Nanobody recognition of a DUF1653 domain-containing protein

The target was a DUF1653 domain-containing protein from the Terrabacteria group, with this sequence: MREIEENKTYRHFKGNVYKVLFIGNDSEKTDENGNPVKVVIYKSNHDGKIWVRPYDNFISKVDKEKYPSAEQEYRFEMVD

The starting nanobody, numbered sequentially along its chain, was: QVQLVESGGGLVQAGGSLRLSCTASGRTFSILIMAWFRQAPGKERDRVSAILIDGKYTWYHDSVKGRFTISRDNAKNTVYLQMNSLKPEDTAVYYCAALAESAASPFSPLYYWGQGTQVTVSS

Computed backbone of the complex, before any changes:
Amino acid sequence: MREIEENKTYRHFKGNVYKVLFIGNDSEKTDENGNPVKVVIYKSNHDGKIWVRPYDNFISKVDKEKYPSAEQEYRFEMVD
Amino acid sequence: QVQLVESGGGLVQAGGSLRLSCTASGRTFSILIMAWFRQAPGKERDRVSAILIDGKYTWYHDSVKGRFTISRDNAKNTVYLQMNSLKPEDTAVYYCAALAESAASPFSPLYYWGQGTQVTVSS
Repeated sequence: MREIEENKTYRHFKGNVYKVLFIGNDSEKTDENGNPVKVVIYKSNHDGKIWVRPYDNFISKVDKEKYPSAEQEYRFEMVD
Repeated sequence: QVQLVESGGGLVQAGGSLRLSCTASGRTFSILIMAWFRQAPGKERDRVSAILIDGKYTWYHDSVKGRFTISRDNAKNTVYLQMNSLKPEDTAVYYCAALAESAASPFSPLYYWGQGTQVTVSS
């Protein structure tokens, strides 16, 4: 299972680069087990905007039927 | 530039409670994340809790989950750490921190630090 690292840079499969700021919890949403939804908080290197995405979505694979030309296996991949 | 002033530290018996406050001034519109860190003598500074500026997303270190609560009052530019069920191992200097954009590097945010406030938990 993939582990996302705080303070590391990730490339989205469409090309933009983001820095993961921290991994936290949504104060208002819970998952099917009653636990707070785990989220990734990340910042765009392009325009400085802060984004929030569910952890399970952040670590998920690219939908190759929707994006058949995508070169990355995962929606976000760490870059050094 | 962001300035942070902590308050609320002190000496407390094990099992007791304290509430830390941190008020931000300066370029407060540039703040993205507020956090509390702590450092015991001879140890590295560790993050205790964090909150995204909108107040909706929080993080807690496993050692404090269920005992500490971070909250924010945006109208007062203030973040709080409610510390309940305190243990001697919580003894440390607690630092408020803000991750904020600077005018010189708006896309490369920096941490700004408060002076620290001592929390001492006696057994």

All structures and binding effects described here came from computation rather than measurement.

The first candidate carried P109V, in CDR3, which presumably made the binder far superior to the starting design. Valine lay against the target's Lys43, as proline had, but its neighbors made new contacts. The binder's Pro106 gained a backbone hydrogen bond to Lys43, and its Phe107 reached target Asn45 and His46. Removing the proline ring may have let the loop settle more closely. This candidate became the running best.

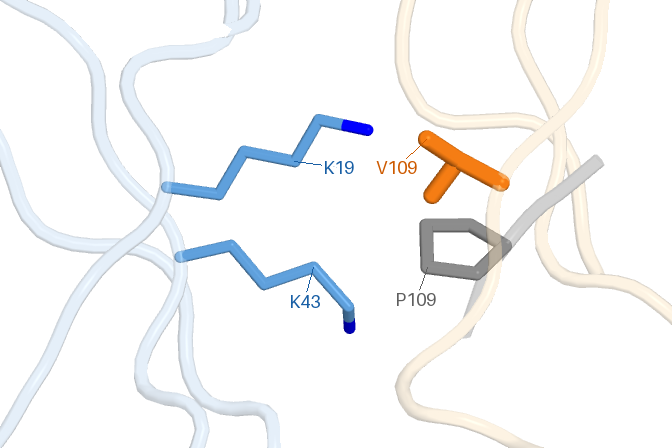
P109V beside target Lys19 and Lys43, with the old side chain gray, the new one orange and target residues blue. The close-ups each come from a single predicted structure, whose polar contacts are dashed; some don't hold up in repeat predictions, and the text doesn't count them.

F107V, also in CDR3, was worth a look because it left predicted binding about where it was. Phenylalanine had covered the target loop from Asn45 to Gly48. Valine kept only Asn45 and Asp47, while the binder's Ala50 met target Phe22. An aromatic ring thus seemed dispensable in this setting, but the edit was not kept.

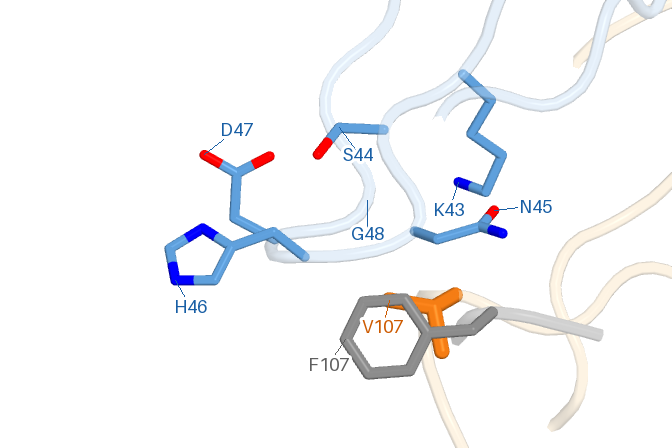
F107V beside the target segment from Lys43 to Gly48.

The Y57F/F107L mutant was expected to bind far less avidly than the running best. In CDR2, Phe57 retained the tyrosine's contacts with target Asp26, Val39 and Val52 and added Ile41, but had no hydroxyl to offer near the aspartate. Leu107 held only Asp47 of the target loop, and the binder's Leu32 and Pro106 let go of target Lys43. Either edit could have been responsible, and both were dropped.

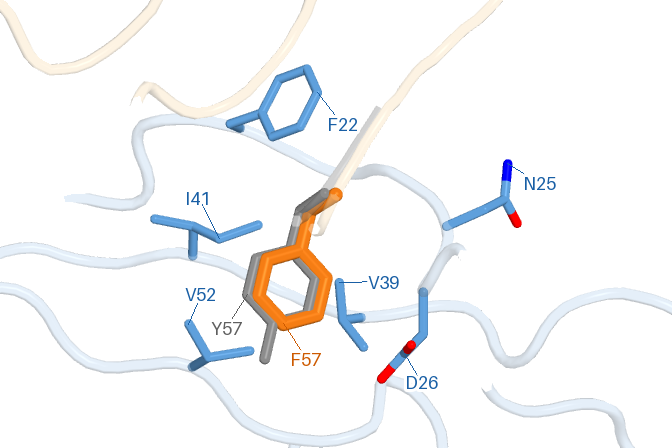
Y57F among target Asp26, Val39, Ile41 and Val52.

For L52I/G55T, both in CDR2, the computed effect was strongly unfavorable, and no reliable complex emerged. The binder's Leu52 had rested on target Phe22 and Ile41, while its Gly55 only grazed target Ser27. Isoleucine branches closer to the backbone than leucine, and threonine cannot adopt every conformation open to glycine, so either might have disturbed the loop.

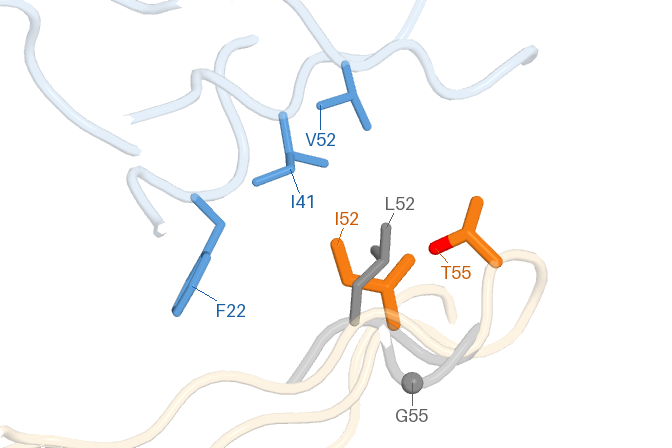
L52I/G55T with target Phe22, Ile41 and Val52.

In terms of binding, F29S/V109P presumably made the binder inferior to the running best. Position 29, in CDR1, had no persistent target contact with either side chain. The restored proline lost valine's contact with target Lys43, and the binder's Phe107 withdrew from target His46. This agreed with the earlier preference for valine, although an indirect effect of Ser29 could not be excluded.

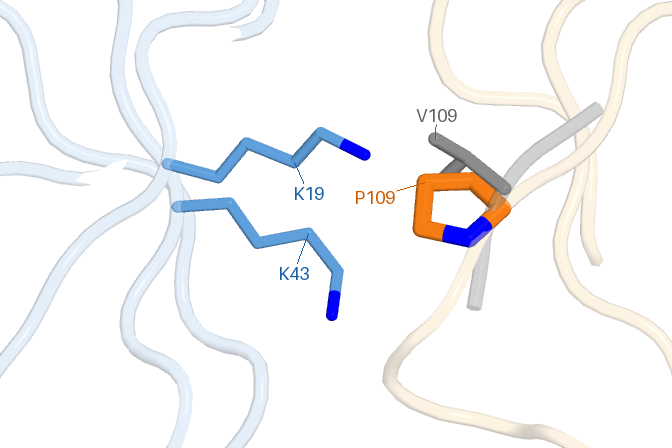
V109P beside target Lys19 and Lys43.

Y57H/F107L was of interest because it did not appreciably move predicted binding. His57 stayed against target Asp26, Val39 and Val52 and formed a hydrogen bond to Asp26. Leu107 again touched only target Asp47, and the binder's Lys56 gained a salt bridge to target Glu28. Since the same leucine had fared poorly alongside Phe57, the comparison suggested that position 57 preferred a ring with a polar group. The running best stayed unchanged.

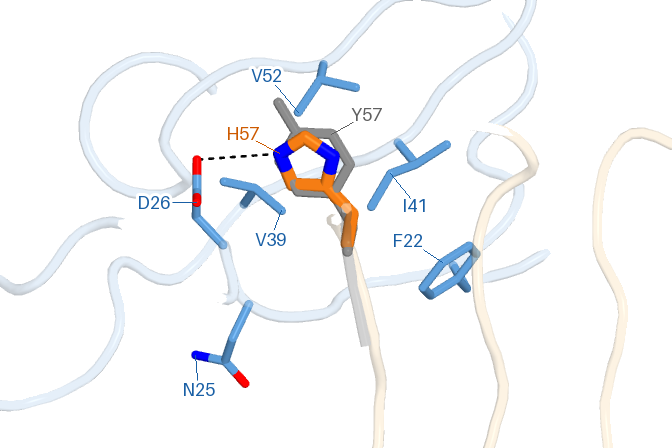
Y57H among target Asp26, Val39, Ile41 and Val52.

The Y57F/F107R mutant was predicted to bind much less avidly than the running best. Phe57 preserved the tyrosine's packing, but Arg107 gave up the broad contact with the target loop and merely brushed Lys43 and Asn45. It formed no salt bridge with target Asp47, and a positive charge near Lys43 may have been unwelcome. The missing hydroxyl at 57 could also have contributed.

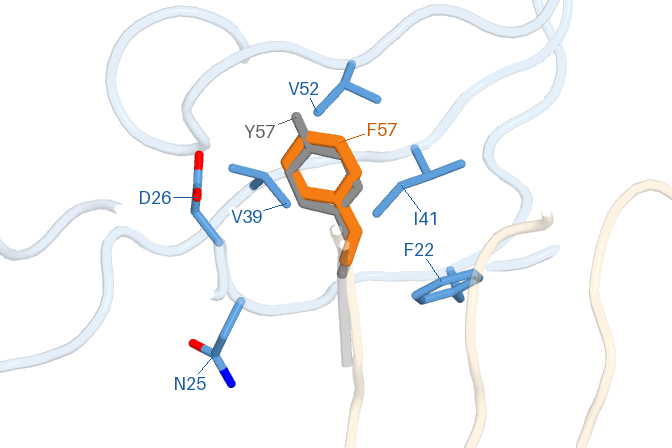
Y57F with target Asp26, Val39, Ile41 and Val52.

The modelled effect of I33L/F107Q was also strongly unfavorable. In CDR1, Ile33 had spanned target Leu21 and Phe22, whereas leucine reached only Phe22. The polar Gln107 scarcely touched target Asn45, and the binder's Leu32 and Leu52 lost their contacts with target Ile50 and Phe22, respectively. Hydrophobic packing appeared to loosen in several places, though neither edit could be singled out.

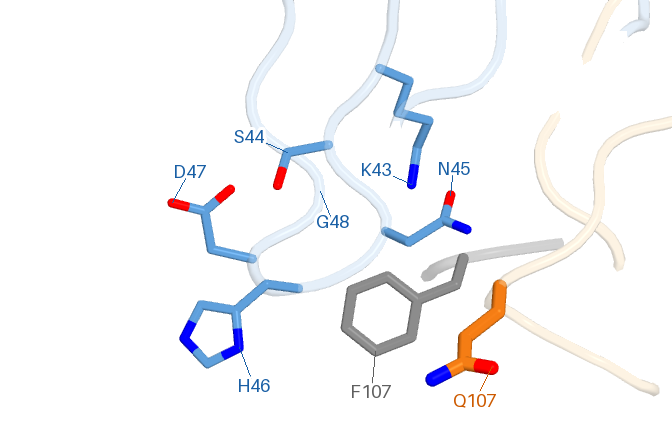
F107Q beside the target segment from Lys43 to Gly48.

I33D presumably left the binder far inferior to the running best, and no dependable binding pose was found. This edit came alone, so the loss belonged to position 33. Isoleucine had supplied a hydrocarbon surface to target Leu21 and Phe22. A carboxylate there would probably have had to shed water without finding a compensating partner.

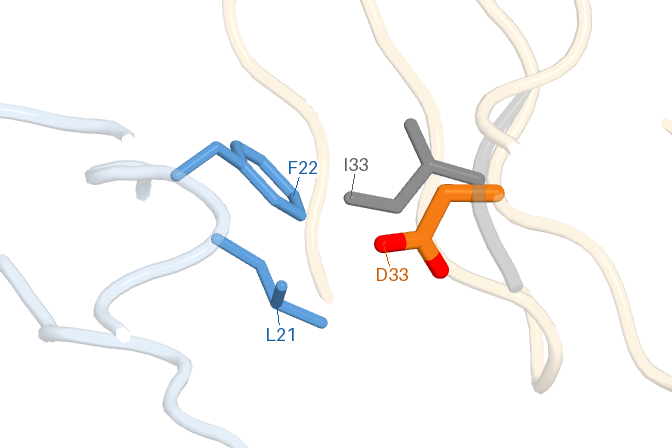
I33D laid onto the earlier design's pose, beside target Leu21 and Phe22.

W59L/F107H merited attention because it severely impaired predicted binding. In CDR2, Leu59 kept the tryptophan's contacts with target Phe22 and Gly24 and added Ile41, though it lacked the broad face of an indole. His107 retained only Asn45 of the target loop and made a backbone hydrogen bond to target Lys19, while the binder's Val109 left target Lys43. The new contacts apparently did not compensate for a smaller side chain at 59, a shifted CDR3, or both.

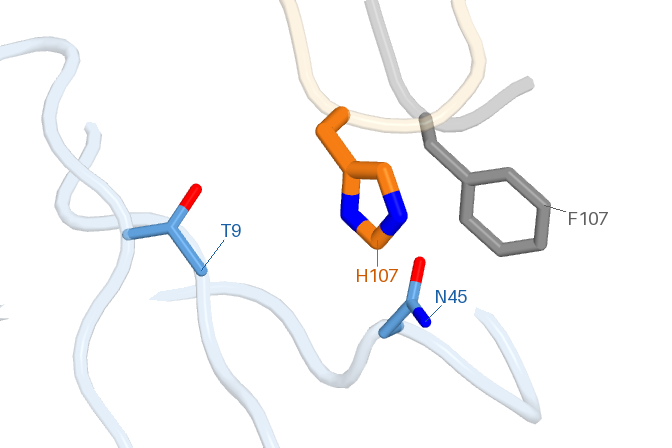
F107H near target Thr9 and Asn45, with the old binder laid onto the new pose.

The L32D/F107L mutant was expected to bind about as well as the running best. In CDR1, Asp32 kept the leucine's contact with target Ile50 but not with Lys43, and the binder's Glu101 lost its salt bridge to that lysine. Leu107 lay against target Lys19 and Asn45, with a backbone hydrogen bond to Lys19. Added contacts with target Phe22 and Glu28 may have offset the losses. Neither edit was carried forward.

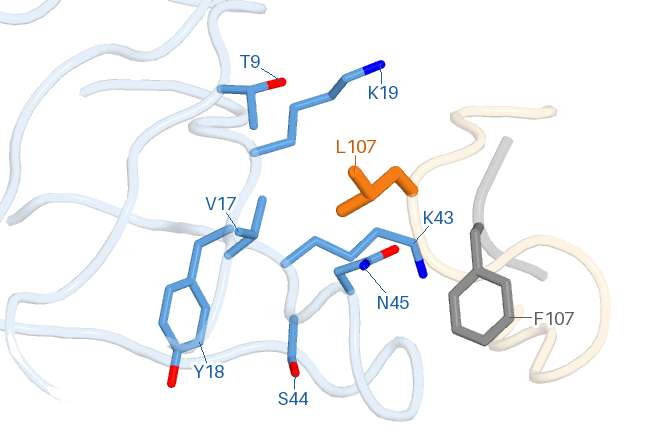
F107L near target Lys19, Lys43 and Asn45.

For I33V/K56P, the computed effect was favorable. The smaller Val33 still spanned target Leu21 and Phe22. In CDR2, Pro56 preserved the backbone hydrogen bonds that lysine had made to target Ser27 and added packing against Glu28. The binder's Leu52 also reached target Ile50, and its Val109 reached target Lys19. Proline may have stiffened the loop in a suitable shape, but its share could not be separated from valine's. Both edits entered the running best.

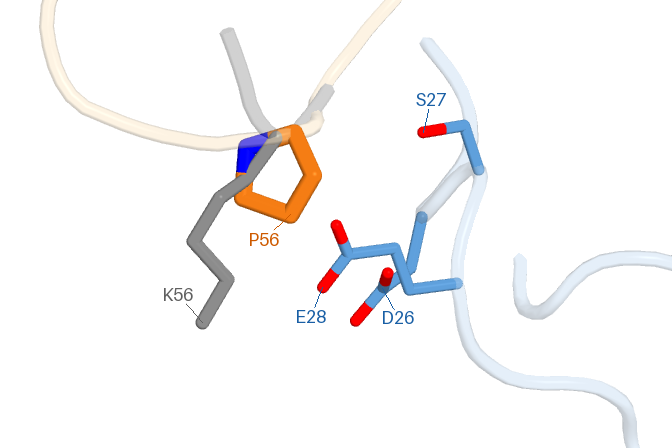
K56P beside target Asp26, Ser27 and Glu28.

Y57D/P106A presumably made the binder much poorer than the running best, with no credible complex predicted. Tyr57 had covered target Asp26, Val39, Ile41 and Val52. Aspartate would have removed that cover and set a negative charge near Asp26. In CDR3, alanine could in principle have kept Pro106's backbone hydrogen bond to target Lys43, but would have restrained the loop less. Their separate costs remained unknown.

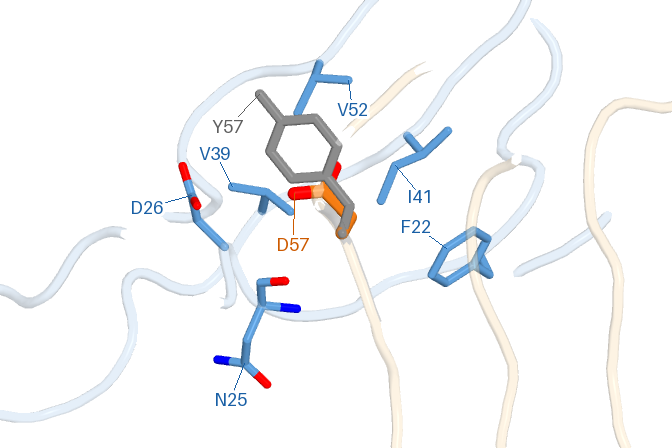
Y57D laid onto the earlier design's pose, among target Asp26, Val39, Ile41 and Val52.

L52V/P56S deserved a look because it sharply weakened predicted binding, leaving the pose uncertain. The binder's Leu52 had bridged target Phe22, Ile41 and Ile50, a span that valine may have been too short to cover. Serine also removed the proline ring that had rested on target Glu28. Both replacements tried for Leu52 were branched next to the backbone and fared badly, but each came with another edit.

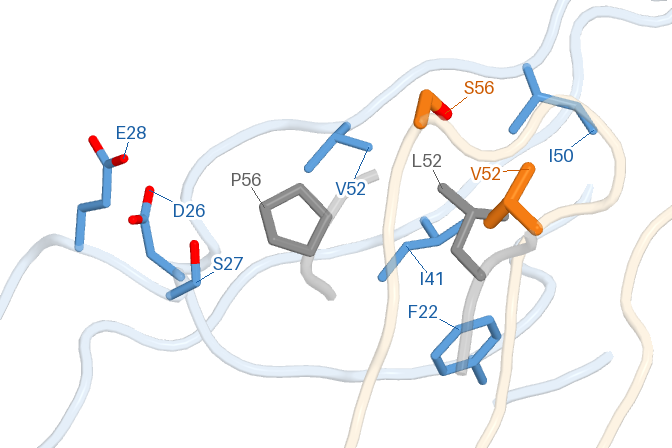
L52V/P56S with target Phe22, Ser27, Glu28, Ile41 and Ile50.

The L32F/P56N mutant was expected to bind far less avidly than the running best. Phe32 touched target Leu21, Lys43 and Ile50, just as leucine had. Asn56 kept the bonds to target Ser27 and even added a hydrogen bond to Glu28. The evident loss lay in CDR3, where Glu101 no longer paired with target Lys43. Crowding by the phenyl ring or a more flexible CDR2 might have mattered, but the edited residues' own contacts did not explain the result.

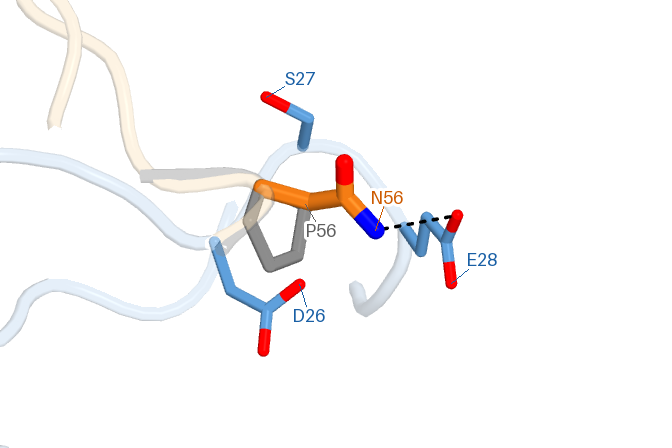
P56N beside target Asp26, Ser27 and Glu28.

The predicted effect of L32D/L110V was favorable. Asp32 gave up the leucine's contact with target Leu21, kept Ile50 and formed a salt bridge with Lys43, although the binder's Pro106 lost its hydrogen bond to that lysine. Position 110, in CDR3, made no lasting target contact before or after. The salt bridge was a plausible source of the gain, but Asp32 had not formed it alongside Leu107, and Val110 may have helped indirectly. Both edits joined the running best.

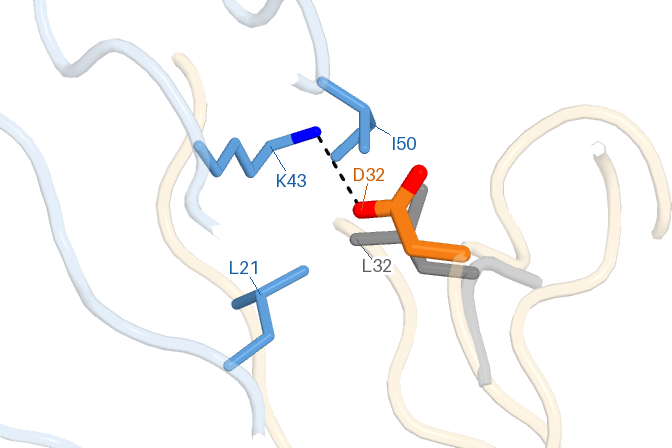
L32D among target Leu21, Lys43 and Ile50.

In terms of binding, Y57L presumably made the binder far inferior to the running best, and no trustworthy pose remained. As a lone edit, it showed that hydrophobicity was not enough against target Asp26, Val39, Ile41 and Val52. Together with the phenylalanine, histidine and aspartate variants, it suggested that this site favored a flat ring bearing a hydrogen-bonding group.

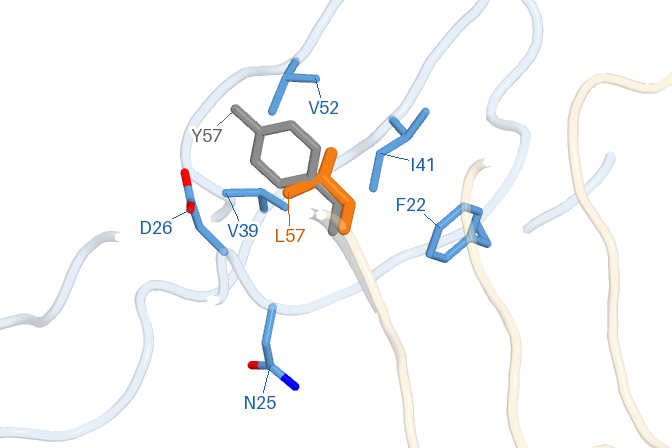
Y57L among target Asp26, Val39, Ile41 and Val52.

F107L was informative on its own because it impaired predicted binding. Phenylalanine had lain against target His46, Asp47 and Gly48, whereas leucine made only glancing contacts along that stretch. The ring probably fitted the loop better in this design. The preference may have depended on context, since earlier candidates had tolerated valine alone, or leucine with His57 or Asp32.

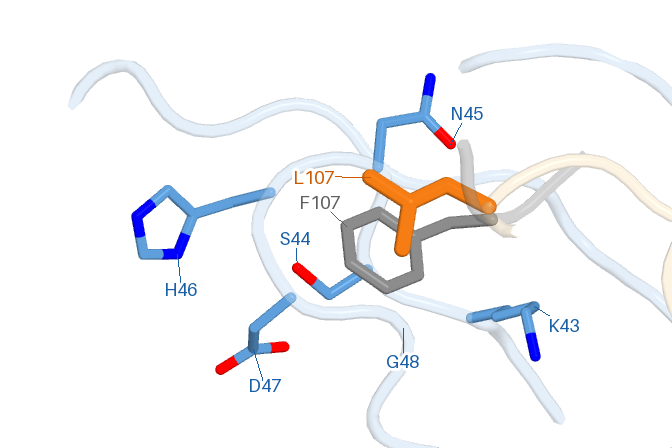
F107L beside the target segment from Lys43 to Gly48.

The D32T/V109A mutant was predicted to bind much less avidly than the running best. Thr32 kept target Ile50 but, being neutral, lost the salt bridge to Lys43. The shorter Ala109 still touched Lys43 but no longer reached target Lys19. The binder's Glu101 also parted from Lys43, leaving it without an acidic partner. That loss may have explained the decline, though the edits were not separated.

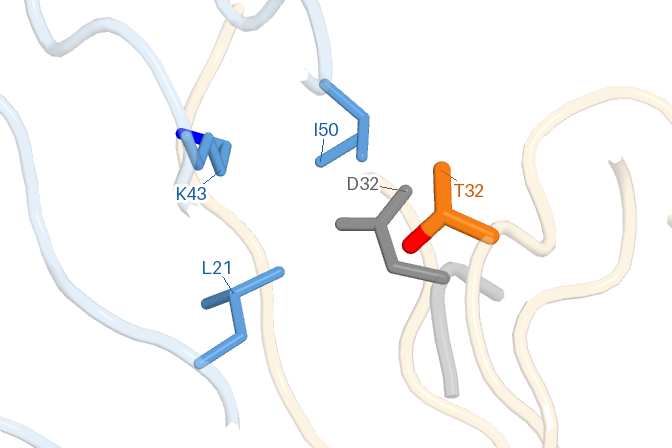
D32T among target Leu21, Lys43 and Ile50.

The best design overall carried L32D/I33V/K56P/P109V/L110V. It had a confidently modelled interface and was predicted to bind far better than the starting nanobody. Its sequence was: QVQLVESGGGLVQAGGSLRLSCTASGRTFSIDVMAWFRQAPGKERDRVSAILIDGPYTWYHDSVKGRFTISRDNAKNTVYLQMNSLKPEDTAVYYCAALAESAASPFSVVYYWGQGTQVTVSS

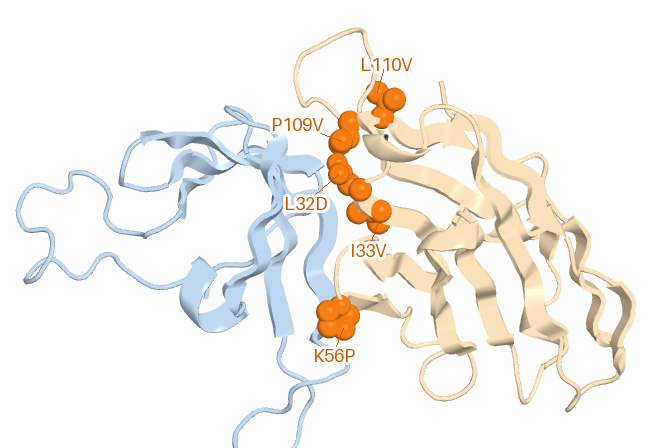
The final complex, with the target pale blue, the binder pale orange and the side chains that differ from the start as orange spheres.

Taken together, the predictions favored a hydrophobic center with polar contacts around it. Binder position 33 suited valine or isoleucine against target Leu21 and Phe22. Leu52, Trp59 and Leu99 completed the center, although the first two were changed only in paired edits and the last was never varied. Position 57 called for a polar aromatic ring over target Asp26, Val39, Ile41 and Val52, with tyrosine retained and histidine apparently tolerated. Beside it, the backbone of binder Pro56 and Thr58 bonded to target Ser27 and Asn25.

Around target Lys43, the favored arrangement combined acidic side chains at binder positions 32 and 101 with valine at 109. Phenylalanine at 107 was the safest cover for target His46 to Gly48, and the unvaried framework Arg47 paired with target Glu6. The predictions argued most clearly against aspartate at 33, leucine at 57 and proline at 109. On the weaker evidence of paired edits, they also discouraged phenylalanine or aspartate at 57, isoleucine or valine at 52, serine or asparagine at 56, and polar or positively charged side chains at 107.